A phenylalanine on a loop marks the modelled binding site of Mlab_1307, a UPF0179 protein from Methanocorpusculum labreanum. Two helices of an 84-residue minibinder gather around its ring.

Target: MDKEETIVTIVGSVLAHEGAEFVYAGKAAECESCKVAKVCHNAKLREGKRYRVVSVRKTKHDCAVHEGGAKAVEVAETIITAVIPTSQATRRTRITYTPVCDDVFCKGYAFCHPDGLTEKGRYVVLEVLGPYSECPKGTKNLKLVEMRPVPT

Starting binder: NNYIDPVVKIIIDTFKYKTKHATALDLEGVRHDARGYLAKLSKSQKENFLEHVKKVLEKDPKDKKMVRAFNQIYLLIQESLAKQ

Computed backbone of the complex, before any changes:
């Protein structure tokens, strides 16, 4: 199995279990005076990106933001599942991502606006999961893929 | 008419506050809490909840944090109403 690069951070105790996923949303006002803010808001974390908890450390911290306290964890950036046009859906190719629609009521909103994507960001297609036919606007020639950001 | 059930208003305001102030947005947690609330609401309360969640989504479609959370709530209300 390939070793994942991990980032040490601190999350609320509710999220402190292996497989938990979250979108990093930056600092709260309370974090400005916090002794562990530098670890919690690790410089490798990027706002809007989605992370998965890989392991949980036993150390607990009091936290003004998280009522149940917080725990140190190791996280990794998640693989992004997204809907893209079939013309872009080829394994091992690099694409520039553009959302296919903006319908906030869409059952597939999470696939057309997956967490962790920047508009016009670049990604490598890792797997093509199959045709996507759940678009309520009837948009055709879509595929569900797994993809990963590439360095800029 | 903009009637909002008092329990529904509390639920919506709670989700709005938690989403706005989140340092880590936990969509699984949002779904879990929404299911808990839906289990306690009457059909008419669920219908009122759906109406007002739609308004949240329409108000600022560019607020991605709010839309991600409330899209999940919207879908769960529809699922709950379909199972009655």
């Amino acid at each position: 199995m390939d070793k994942e690069e991990t980032i040490v951070t601190i999350v609320g105790s509710v999220l402190a279990h292996e497989g938990a996923e979250f979108v990093y949303a930056g600092k709260a006002a309370e974090c400005e005076s916090c002794k562990v803010a530098k670890v919690c808001h690790n410089a490798k974390l990027r706002e809007g990106k989605r992370y998965r908890v890989v392991s949980v450390r036993k150390t607990k911290h009091d936290c003004a933001v998280h009522e149940g306290g917080a725990k140190a964890v190791e996280v990794a950036e998640t693989i992004i599942t997204a809907v893209i046009p079939t013309s872009q859906a080829t394994r091992r190719t690099r694409i520039t991502y553009t959302p296919v629609c903006d319908d906030v009521f869409c059952k597939g909103y999470a696939f057309c606006h997956p967490d962790g994507l920047t508009e016009k960001g670049r990604y490598v297609v890792l797997e093509v999961l199959g045709p996507y036919s759940e678009c309520p606007k009837g948009t055709k020639n879509l595929k569900l893929v797994e993809m990963r950001p590439v360095p800029t | 008419n903009n009637y909002i059930d008092p329990v529904v208003k509390i639920i919506i305001d709670t989700f709005k506050y938690k989403t706005k102030h989140a340092t880590a947005l936990d969509l699984e947690g949002v779904r879990h809490d929404a299911r808990g609330y839906l289990a306690k609401l009457s059909k008419s309360q669920k219908e009122n909840f759906l109406e007002h969640v739609k308004k949240v989504l329409e108000k600022d479609p560019k607020d991605k944090k709010m839309v991600r959370a409330f899209n999940q709530i919207y879908l769960l209300i529809q699922e709950s109403l379909a199972k009655q």

That phenylalanine is the target's F105. All structures and outcomes here come from computation, not measurement. Each step alters the parent sequence, the best binder so far, which stays the same unless substitutions are carried forward. Substitutions are always in the binder, and the residues they contact are the target's.

Binder V67 rests against V104 and Y109, and binder Y74 against F105. What is the net predicted effect of V67I+Y74W on binding?

Prediction: No net effect. The variant cannot be placed reliably on the target, so the result is uncertain and its contacts are unknown.

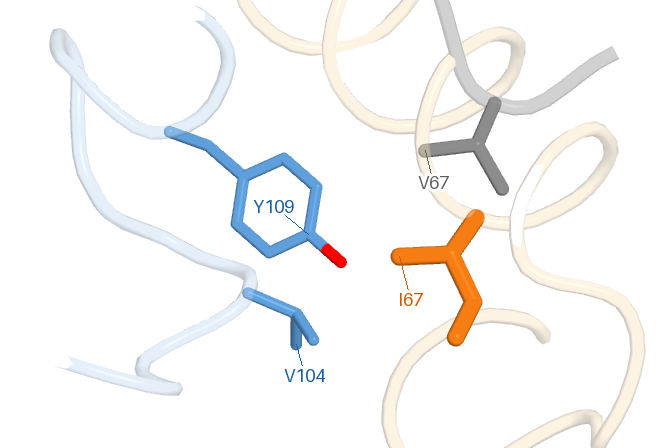
V67I near target V104 and Y109, with the old binder laid onto the new pose (old side chain gray, new orange, target residues blue). Only one of the repeated predictions is pictured each time, with dashes for its possible hydrogen bonds; some don't hold up in repeat predictions, and the text doesn't count them.

In the binder's loop, T23 makes a backbone hydrogen bond with A25 and touches G26, K27 and A28, while A24 touches F22. With T23H+A24Q, would the modelled complex be more or less stable?

Prediction: About equally stable. Both new residues hydrogen-bond to H66, and Q24 also bonds to the backbone of I10 and G12, yet these additions bring no evident advantage.

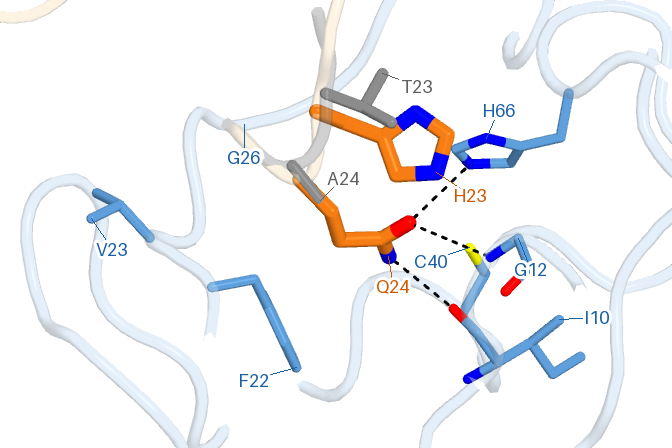
T23H+A24Q among target I10, G12, F22 and H66.

Binder A24 touches F22, L25 pairs backbones with V23, and L27 grazes D115. Is A24L+L25M+L27K expected to strengthen binding?

Prediction: No, probably neutral. The binder shifts and loses its backbone bonds to V23 and A25. K27 forms a salt bridge with D115 but approaches the like-charged R50, so gains and losses may cancel.

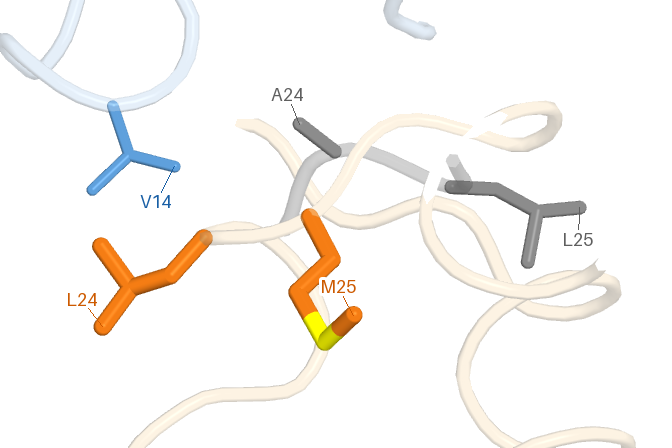
A24L+L25M near target V14, with the old binder laid onto the new pose.

Binder A24 reaches only F22. Could A24E weaken the predicted interaction?

Prediction: Unlikely; it should stay similar. The longer glutamate adds contacts with V11 and L15 and a hydrogen bond to H66. The cost of partly burying a charge may offset them.

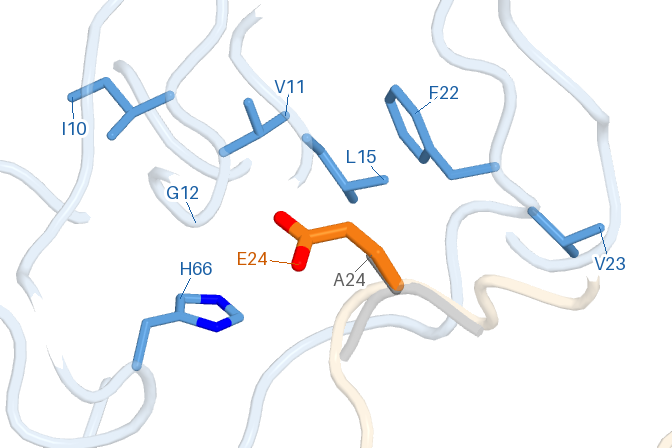
A24E among target V11, L15, F22 and H66.

On the binder's third helix, L57 touches V104 and F105, and E58 touches F105. If built, would L57M+E58W be expected to beat the parent sequence at binding?

Prediction: Probably not; they would be even. Both replacements keep the same partners, suggesting that extra bulk finds little more to grip.

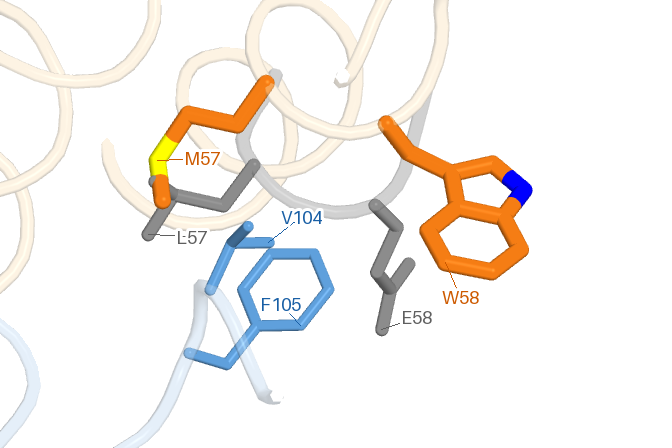
L57M+E58W beside target V104 and F105.

Binder loop residue D26 lies against L15. What does D26P do to predicted affinity?

Prediction: Nothing meaningful. Proline keeps that contact, and binder L27 gains a backbone bond with target E21. The loop seems to tolerate a rigid ring without profiting from it.

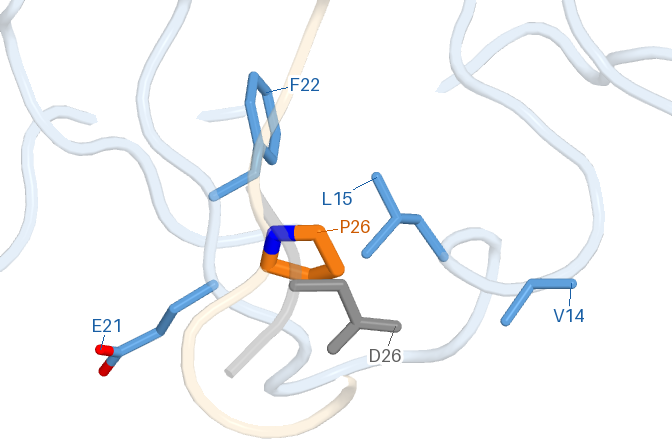
D26P near target L15, E21 and F22.

Binder T23 lies along target A25 through A28, while H52, on the third helix, has no steady partner. What is the net predicted effect of T23H+H52Q?

Prediction: Neither gain nor loss. H23 adds a hydrogen bond to the A28 backbone, but binder L25 loses its bond with V23, perhaps an even trade.

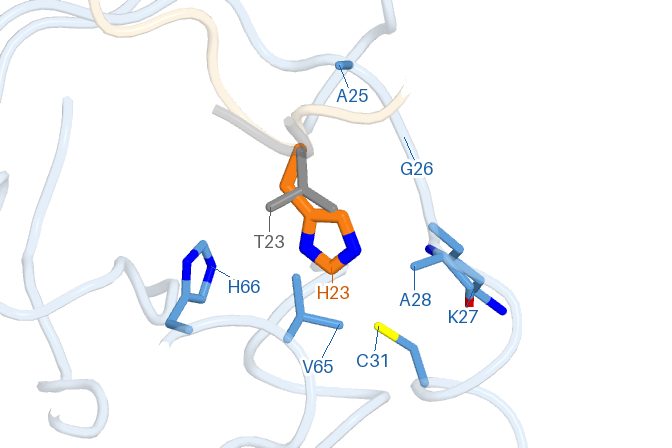
T23H near target A25, A28 and V65.

Binder L57 sits against V104 and F105. Would L57I make the modelled complex more or less stable?

Prediction: Slightly more stable. Isoleucine touches the same two hydrophobic residues, so the contacts do not explain the small gain. L57I is carried forward.

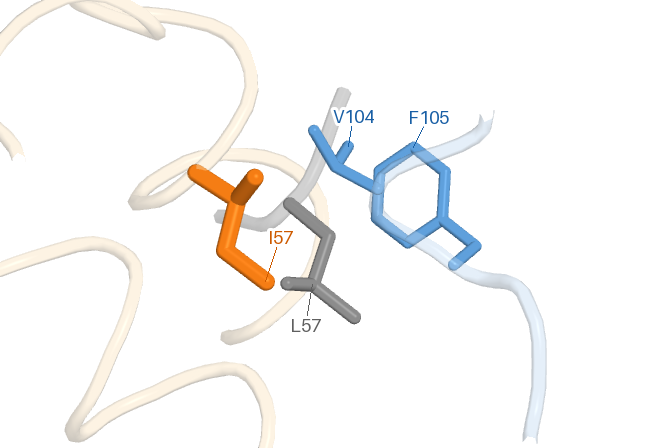
L57I beside target V104 and F105.

Binder T23 now also reaches H41 and bonds to H66, I57 touches V104 and F105, and R68 forms a salt bridge with D115. Is T23K+I57L+R68S expected to strengthen binding?

Prediction: No, it probably weakens it greatly. No dependable pose emerges. Serine cannot supply the salt bridge, a plausible cause, but none of the three substitutions can be singled out.

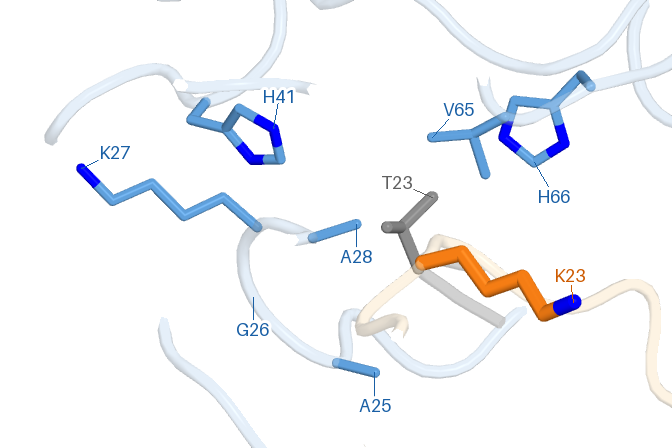
T23K near target A25, H41 and H66.

Binder L25 pairs backbones with V23, and V67, on the fourth helix, now only brushes V104 and Y109. Could L25I+V67A weaken the predicted interaction?

Prediction: Yes, it likely does. I25 keeps the backbone bond, but A67 has no lasting contact, and binder K54 and I57 both leave F105. Valine may help seat the helices, although L25I could share the blame.

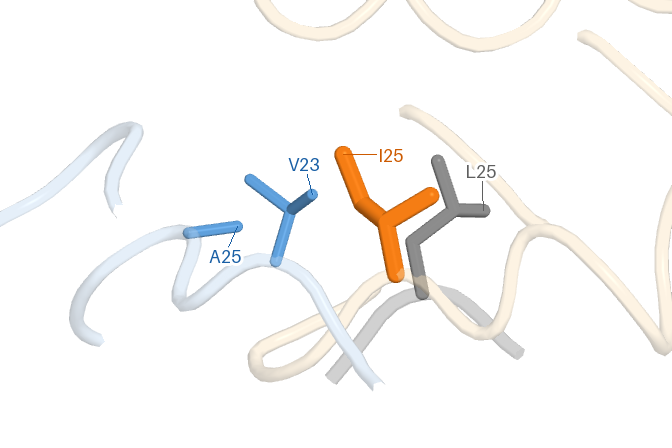
L25I beside target V23 and A25.

Binder L25 bonds to the V23 backbone, and K65, on the fourth helix, touches A25. Would L25F+K65R be expected to outdo the parent sequence?

Prediction: Most likely, yes. F25 keeps the backbone bond, R65 only skims A25, and binder N71 gains a hydrogen bond to the C106 backbone. The benefit may lie in how the whole binder settles, and neither substitution can claim it alone. Both are carried forward.

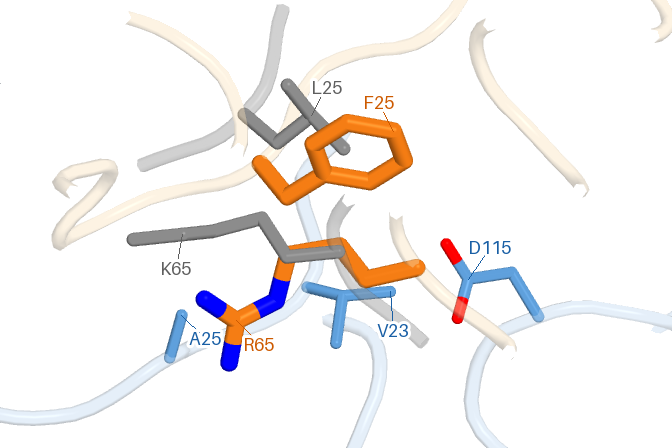
L25F+K65R near target V23, A25 and D115.

Binder I57 and E58 both meet F105, and I57 also meets V104. What does I57F+E58L do to computed affinity?

Prediction: It holds steady. F57 keeps both partners, while L58 makes no consistent contact. Making this pair more hydrophobic does not seem sufficient.

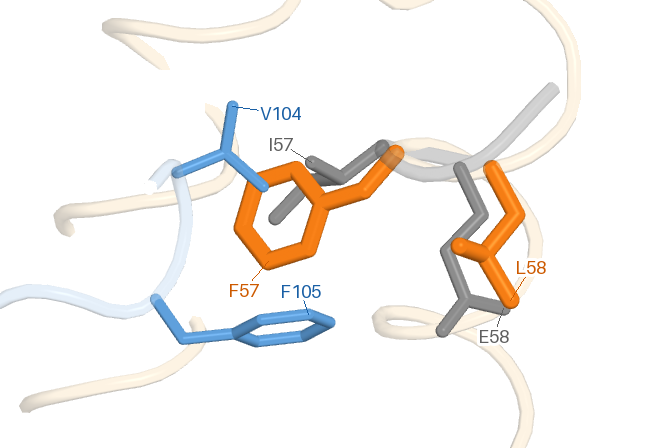
I57F+E58L beside target V104 and F105.

Binder A24 touches F22, D26 touches L15, and E58 touches F105. What is the net predicted effect of A24Q+D26S+E58I?

Prediction: A large gain in binding. Q24 hydrogen-bonds to H66 and the backbone of I10 and G12, as suits an amide that both donates and accepts. S26 adds contact with F22 and a bond to the E21 backbone, while I58 sets a nonpolar side chain against F105.

Shedding two negative charges may also help. Glutamine made the same bonds in T23H+A24Q without a gain, so credit belongs to the combination. All three substitutions are carried forward.

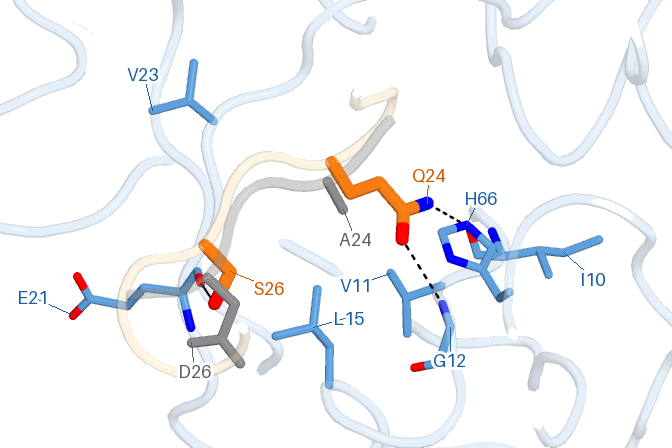
A24Q+D26S among target I10, G12, L15, E21 and H66.

Binder I57 contacts V104 and F105, while K83, near the chain's end, has no regular partner. Would I57L+K83S leave the modelled complex more or less stable?

Prediction: More stable. The contacts do not show why: L57 keeps the same partners, S83 gains none, and binder S26 loses its bond to E21. Isoleucine was slightly preferred earlier, so K83S or the changed surroundings may matter. Both substitutions are carried forward.

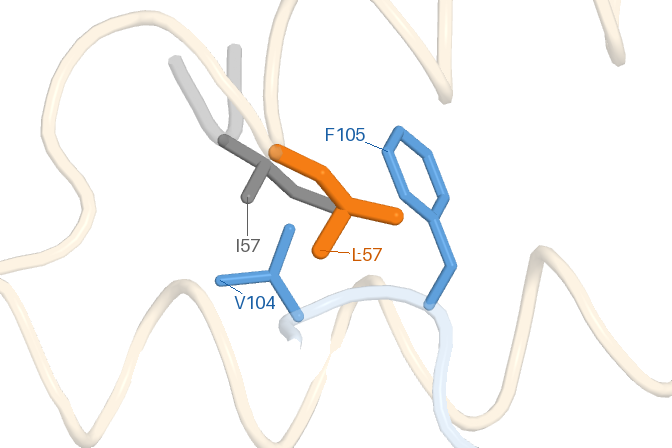
I57L beside target V104 and F105.

Binder E28, on the second helix, hydrogen-bonds to H17. Binder R68 touches Y109, forms a salt bridge with D115 and bonds to the backbone of H113 and P114. Is E28G+R68N expected to strengthen binding?

Prediction: No, it probably weakens it. G28 loses H17, and the shorter, neutral N68 retains only Y109 and H113. Either loss could be responsible, and glycine may also loosen the helix.

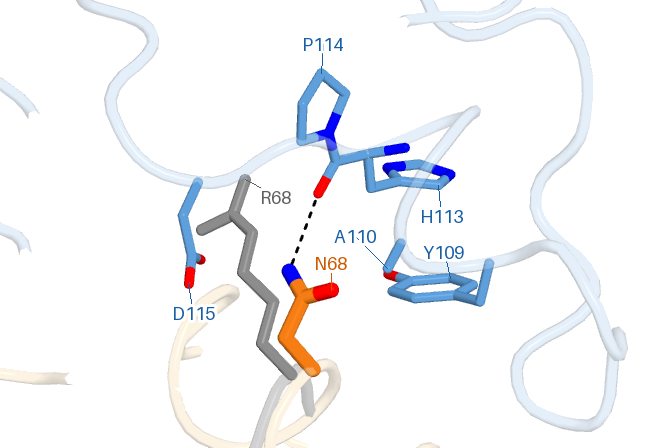
R68N near target Y109, H113, P114 and D115.

Binder L57 touches V104 and F105, V67 touches V104 and Y109, and Q72 just reaches A110. Could L57Y+V67I+Q72M weaken the predicted interaction?

Prediction: Yes, and by a large margin. Larger side chains may crowd V104, but the pose is too uncertain to support a firm explanation.

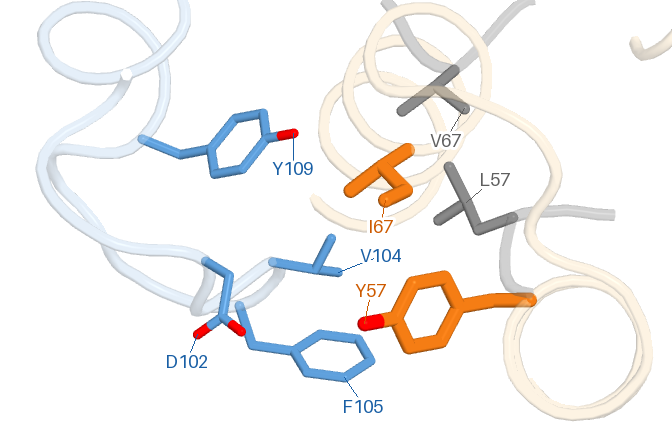
L57Y+V67I near target V104, F105 and Y109, with the old binder laid onto the new pose.

Binder K54, on the third helix, leans on F105. If built, would K54S be expected to beat the parent sequence?

Prediction: Probably not; they would be even. Serine still touches F105, suggesting that lysine's length and charge are dispensable here.

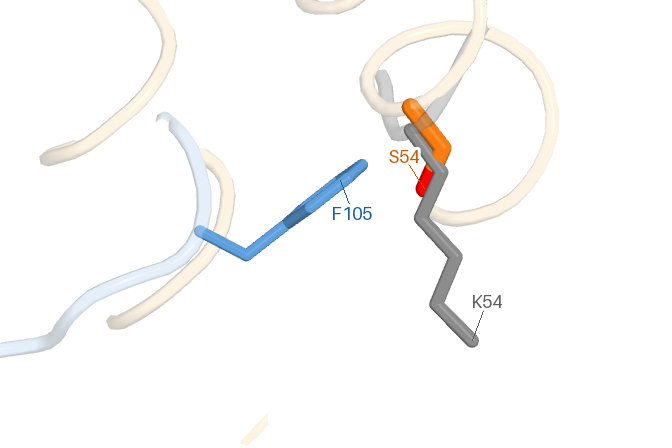
K54S beside target F105.

The best design overall carries A24Q+L25F+D26S+E58I+K65R+K83S, with position 57 back at leucine. Its predicted binding is far better than that of the start, and its interface is modelled with confidence.

Final binder: NNYIDPVVKIIIDTFKYKTKHATQFSLEGVRHDARGYLAKLSKSQKENFLEHVKKVLIKDPKDKRMVRAFNQIYLLIQESLASQ

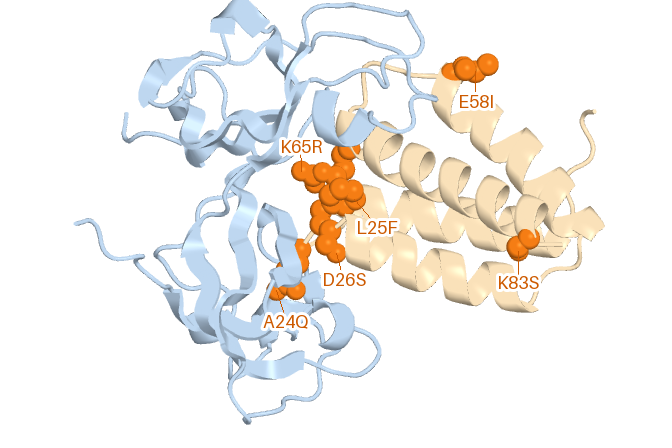
The whole final complex, with the target pale blue, the binder pale orange and side chains that differ from the start as orange spheres.

The predictions favor a binder loop whose positions 23 and 25 pair backbones with target A25 and V23. Its preferred form has a hydrogen-bonding glutamine at 24, an aromatic phenylalanine at 25 and a small, neutral serine at 26, though each arrived alongside other substitutions.

Around target V104 and F105, they favor moderately sized hydrophobic side chains: leucine or isoleucine at 57, isoleucine at 58 and valine at 67. Binder Y74 also meets F105, and N71 bonds to the nearby target backbone. Charged residues complete the best model, with arginines at 65 and 68 pairing with target D115 and glutamate at 28 bonding to target H17.

The predictions disfavor combinations that replace binder R68 with a short, neutral residue, shrink V67, or enlarge positions 57 and 67 together. They also caution against choosing a variant for its added contacts alone, since these often leave computed binding unchanged.